Mutating a helical minibinder against an ArsR-type protein

The target was an ArsR-type helix-turn-helix domain protein from Thermodesulfobacteriota, and the sequence used may be only one domain of it. Its site combined a helical face with neighbouring strands and a loop, where nonpolar side chains lay among several positive charges.

Target sequence: MNTQYLQTLPDDWEAVARVFSALGDATRQKILLLFEPGESISLKSLTELLPLSRTAVTHHVTTLVRAGLLQPSKRGREVYYSLDLELAIEALDKVRTYAAEMLAASGEQMP

Starting minibinder, 65 residues: SKRELVEAFREAAEETEDMDELIEMFNETILEINDVDDDEDDEEIFDELWDIYQAAKARLEEAAR

Predicted complex (target, then binder):
Amino acid sequence: MNTQYLQTLPDDWEAVARVFSALGDATRQKILLLFEPGESISLKSLTELLPLSRTAVTHHVTTLVRAGLLQPSKRGREVYYSLDLELAIEALDKVRTYAAEMLAASGEQMP
Amino acid sequence: SKRELVEAFREAAEETEDMDELIEMFNETILEINDVDDDEDDEEIFDELWDIYQAAKARLEEAAR
């Protein structure tokens, strides 16, 4: 039994937790799927496209930005958001690697 | 006015200890400024908002180390 993380997560696992929490919502998945590769969408356009209150949109966008999945950029008189999936890929890889290492260390045969 | 919204954001951004709150206030302020019709230069207003946001974000990231 490993008890060293009972009080807190290592920083890299905290980032993983934010990514999975952000992806674990159907509305936030719909927001991410709006983006074509390399596309930027303004916050104003997001509020106009989504069937949500402005407050609900800003809450979802905040969660996505906090997780590193959306990045703001300033373009003249507007702020645009673009998709950044590097942290999502890293989070998936970290969980996959952990699971594979745990299975290998247990000596159990994979199903 | 747009200037009043910027100064309200500045005060809140400098006081907050919560990254989620900072990001949400930034986005809400952007939407509120887009609703205002006055003679302020939008580009200067958004430049200032961006700088305030980036400085507050950096402060919170440093405090989290």

All structures and binding effects described here were computed, not measured in a laboratory. Each step made one mutation in the reference, meaning the best design so far. The first reference was the starting binder, which met the target through its second and third helices.

The first step was Glu24Asp, in binder helix 2, where the glutamate lay against target His59 and hydrogen-bonded to it. The mutation was predicted to be tolerated, and the reference stayed the same. The shorter aspartate hydrogen-bonded to both His59 and Thr62 of the target, but the added bonding brought no evident gain.

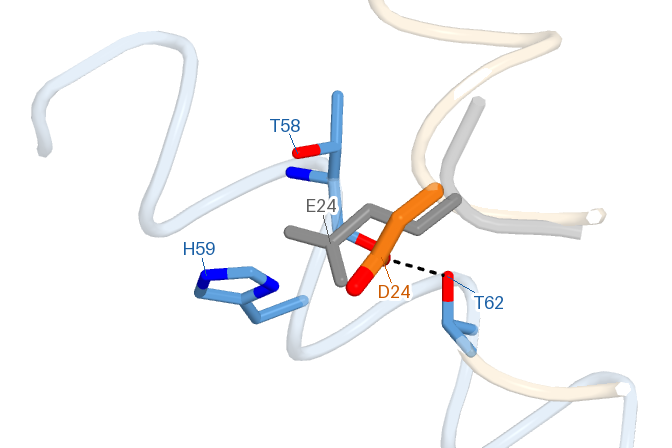
Glu24Asp, with the old side chain in gray, the new one in orange, and target Thr58, His59 and Thr62 in blue. Each close-up shows one of several predicted models, with close polar atoms joined by dashes; the text follows the consensus of the predictions, so the two can differ.

Step two, Glu24Ser, replaced the same partner of target His59 with a small, uncharged residue. The predicted effect was neutral, and Glu24 was retained. Serine only grazed target Thr58 and Thr62, which suggested that the hydrogen bond to His59 was dispensable.

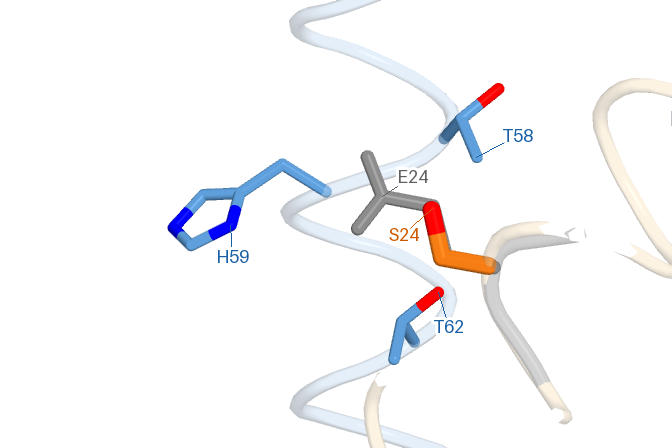
Glu24Ser beside target Thr58, His59 and Thr62.

In step three, Leu31Glu changed a helix 2 leucine that rested on target Leu43, Thr47, Arg54 and Thr58, with a backbone hydrogen bond to Arg54. This was predicted to be severely damaging. The binder could no longer be placed reliably, so new contacts could not be read. Burying a carboxylate against a largely nonpolar patch was probably too costly, even with an arginine nearby.

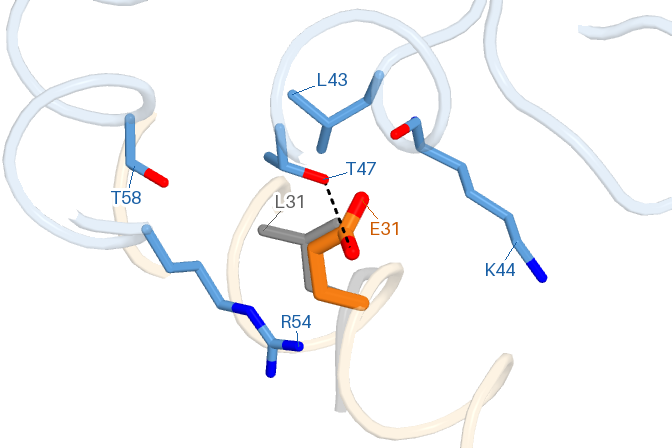
Leu31Glu among target Leu43, Lys44, Thr47, Arg54 and Thr58.

Step four, Thr29Ser, altered a helix 2 residue with no lasting target contact. It was predicted to be tolerated but was not carried forward. Serine likewise stayed off the target, and a salt bridge appearing elsewhere, between binder Asp42 and target Arg77, made no apparent difference.

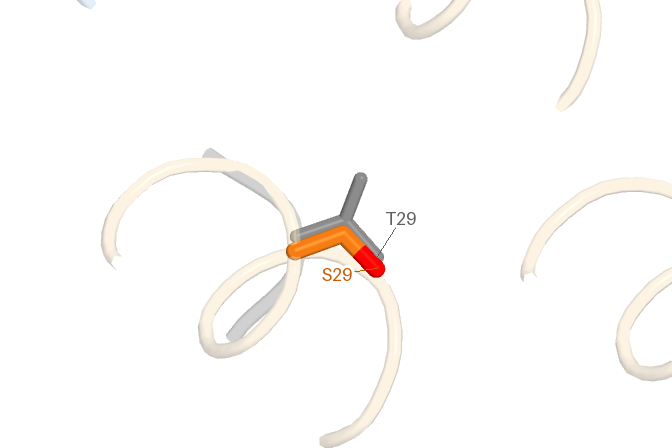
Thr29Ser, with no target residue near enough to be drawn.

Step five moved to helix 3 with Phe46Glu, where the phenyl ring leaned on Arg77 in the target loop. The mutation was strongly damaging in the prediction and left no dependable bound arrangement. An acid might seem a natural partner for arginine, but this position probably relied on nonpolar contact with the arginine's carbon chain.

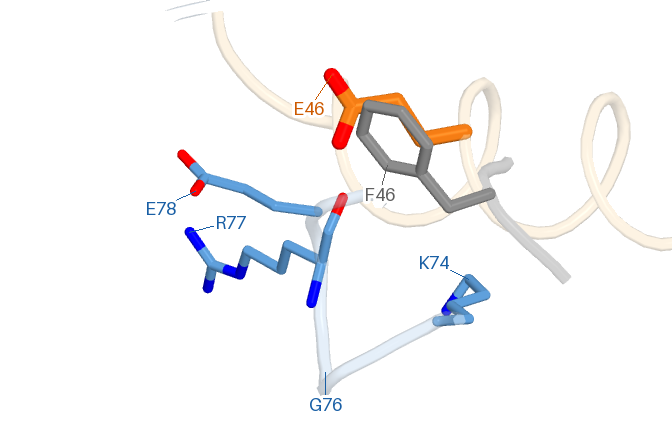
Phe46Glu near target Lys74, Gly76, Arg77 and Glu78.

Step six, Asp20Glu, lengthened a helix 2 residue that touched target Arg66 and formed a salt bridge with it. Predicted to be advantageous, it became part of the reference. Yet the glutamate only brushed target Thr62, Thr63 and Arg66, and binder Asn27 lost contact with target Thr58. The contacts did not explain the gain.

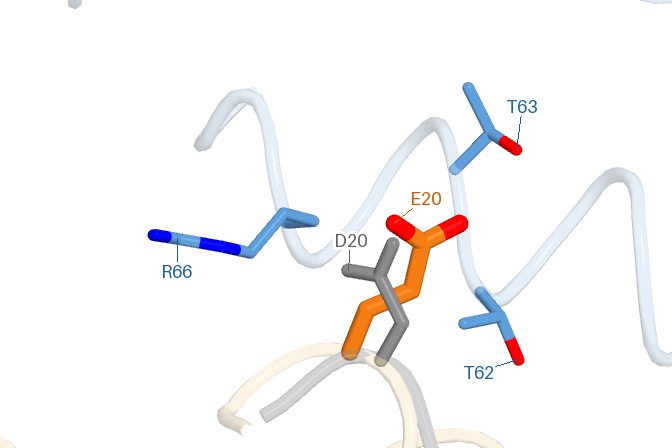
Asp20Glu beside target Thr62, Thr63 and Arg66.

In step seven, Phe46His exchanged the ring lying on target Arg77 for a smaller, more polar one. The exchange was predicted to be damaging. Histidine kept that contact and hydrogen-bonded to the Arg77 backbone, while binder Glu28 reached target Thr58. These additions apparently did not repay the loss of hydrophobic surface.

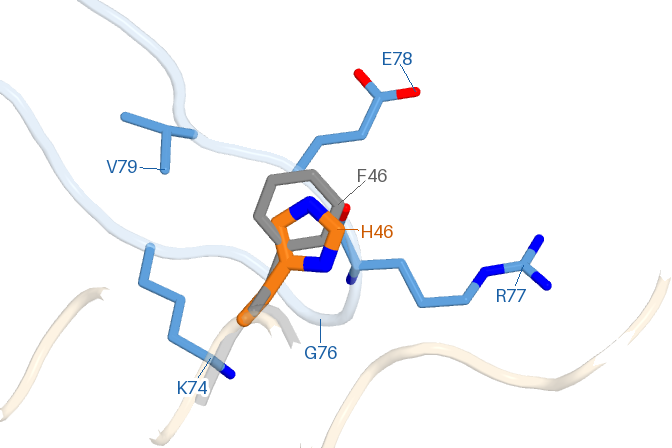
Phe46His near target Lys74, Gly76, Arg77, Glu78 and Val79.

Step eight was Asn27Leu, in helix 2. In the reference, this asparagine touched target Leu43 and hydrogen-bonded to Thr62 and Tyr81. Leucine was predicted to be advantageous and joined Glu20 in the new reference. It gave up the hydrogen bonds but nestled among target Leu43, Thr58, Val61, Thr62 and Tyr81. This pocket, rich in methyl groups and bordered by an aromatic ring, probably suited a hydrocarbon better than an amide.

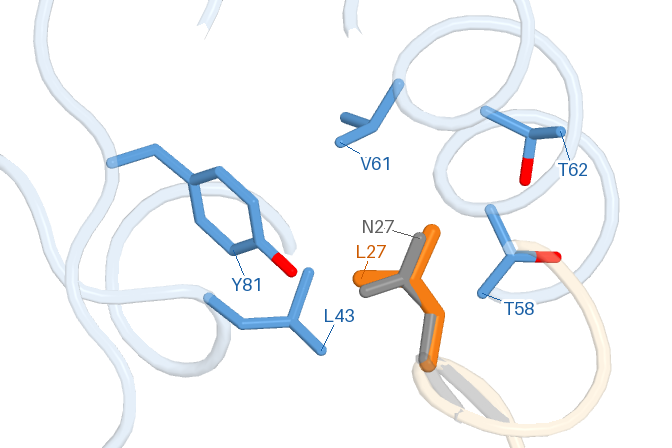
Asn27Leu among target Leu43, Thr58, Val61, Thr62 and Tyr81.

Step nine, Trp50Phe, changed the helix 3 tryptophan that lay along the target strand at Pro72, Ser73 and Lys74. The predicted effect was severely damaging. Phenylalanine touched the same residues, and binder Phe46 also reached target Val79, so contact partners alone did not account for the loss. The broader indole may have covered the strand more fully.

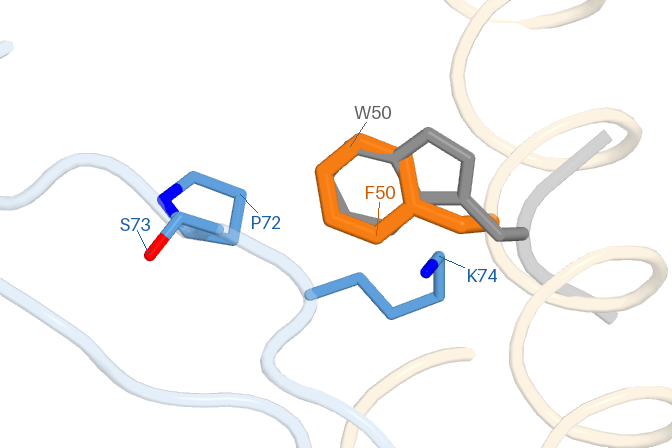
Trp50Phe against target Pro72, Ser73 and Lys74.

With Phe46Arg, step ten placed a long, basic side chain where the ring met target Arg77. It was predicted to be highly damaging, and the modelled complex was too uncertain to interpret. Repulsion from Arg77 may have contributed, but since glutamate had also fared badly, charge of either sign seemed unwelcome.

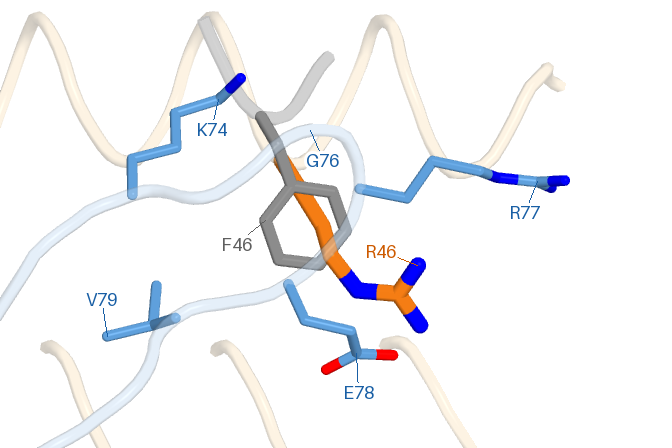
Phe46Arg near target Lys74, Gly76, Arg77, Glu78 and Val79.

Step eleven, Glu43Asp, shortened a helix 3 residue that sat against Gly76 in the target loop. The prediction marked it as damaging. Aspartate shifted to target Arg77 and formed a salt bridge, while binder Glu28 and Trp50 picked up target Thr58 and Val79, respectively. The fit against Gly76 may have been worth more than the new charge pair.

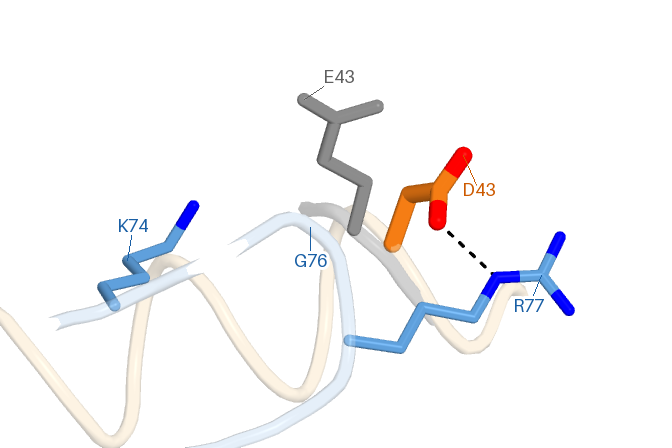
Glu43Asp beside target Lys74, Gly76 and Arg77.

In step twelve, Met19Arg replaced a helix 2 methionine that rested on target Arg66. This was predicted to be strongly damaging. The new arginine still touched Arg66, but it brought two positive charges close together, making repulsion the likely cause.

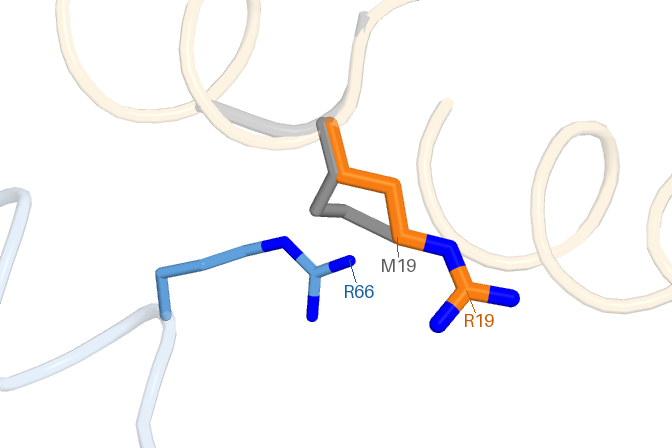
Met19Arg next to target Arg66.

Step thirteen was Asp47Trp, in helix 3, where the aspartate lay against target Lys74 in a salt bridge. A severely damaging effect was predicted, with no trustworthy placement of the binder. Loss of the charge pair, the bulk of the indole, or both could have been responsible.

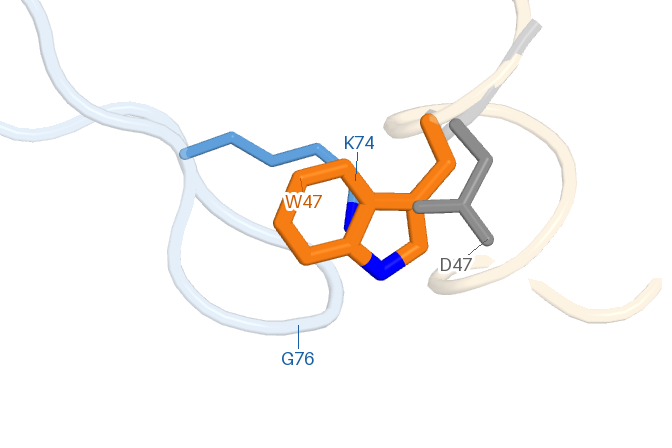
Asp47Trp, overlaid on the earlier design's pose, near target Lys74 and Gly76.

Step fourteen, Phe46Met, traded the ring on target Arg77 for a flexible, sulfur-containing chain. It was predicted to be advantageous, so Met46 entered the reference. Methionine kept the Arg77 contact, and binder Trp50 extended its reach to target Val79. Unlike glutamate, histidine and arginine, methionine preserved the nonpolar character of the position, and its flexibility may have allowed a closer fit.

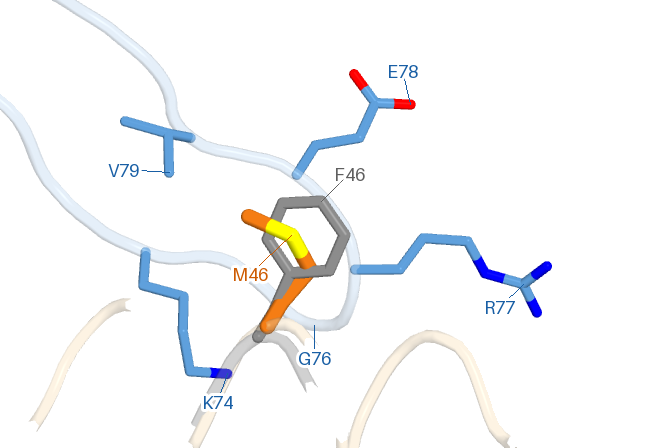
Phe46Met near target Lys74, Gly76, Arg77, Glu78 and Val79.

Step fifteen repeated Trp50Phe in this new background, where the tryptophan covered target Pro72, Ser73, Lys74 and Val79. Once more it was predicted to be severely damaging. Phenylalanine kept all those partners, again suggesting that the extent of coverage mattered.

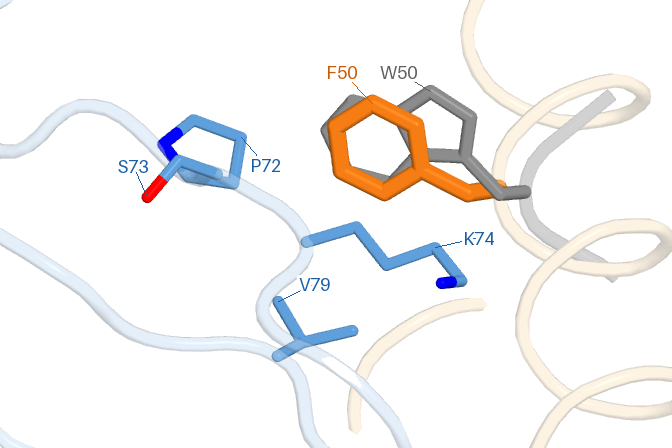
Trp50Phe against target Pro72, Ser73, Lys74 and Val79.

Step sixteen, Trp50Ile, put a branched aliphatic residue in place of the indole on that same surface. This too was predicted to be strongly damaging. Isoleucine reached only target Lys74, and binder Phe26 lost its contact with target Val79. Hydrophobicity alone seemed insufficient without a large, flat ring.

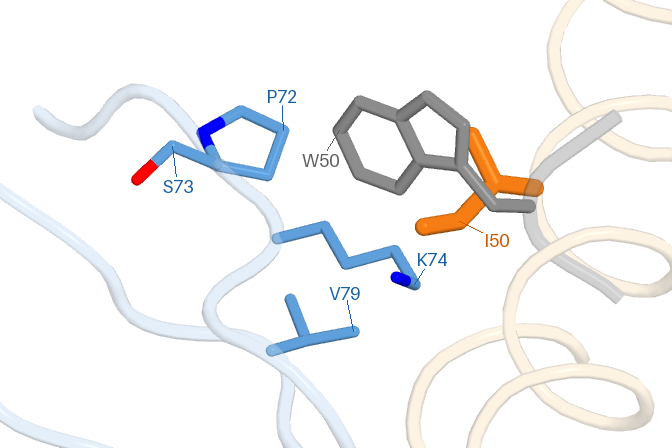
Trp50Ile with target Pro72, Ser73, Lys74 and Val79.

The best design overall was the reference from step fourteen. It carried Asp20Glu, Asn27Leu and Phe46Met, a combination predicted to be strongly advantageous over the start, and its interface was modelled with confidence.

Final sequence: SKRELVEAFREAAEETEDMEELIEMFLETILEINDVDDDEDDEEIMDELWDIYQAAKARLEEAAR

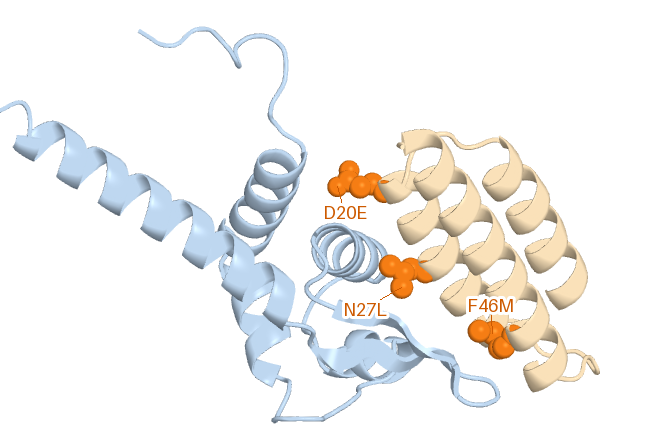
The final complex, with the target in pale blue, the binder in pale orange, and binder Glu20, Leu27 and Met46 as orange spheres.

Taken together, the predictions favored a hydrophobic face on binder helix 2. Leu27 filled the pocket around target Leu43, Val61 and Tyr81, and Leu31 covered the adjoining patch, with the untested Ile23, Phe26 and Ile30 completing the face. On helix 3, they favored a flexible nonpolar residue at position 46 against target Arg77, and tryptophan at position 50 across the strands.

Around this core, the favored binder met the target's positive charges with nonpolar or acidic side chains: Met19 and Glu20 at Arg66, Asp47 at Lys74, and the untested Asp35 and Asp42 at Arg54 and Arg77. Glutamate was preferred to aspartate at binder positions 20 and 43, while positions 24 and 29 accepted the smaller residues tried. The changes to avoid, by these predictions, were an acid at 31, a charged or polar residue at 46, a positive charge at 19, a bulky aromatic in place of Asp47, and a smaller side chain at 50.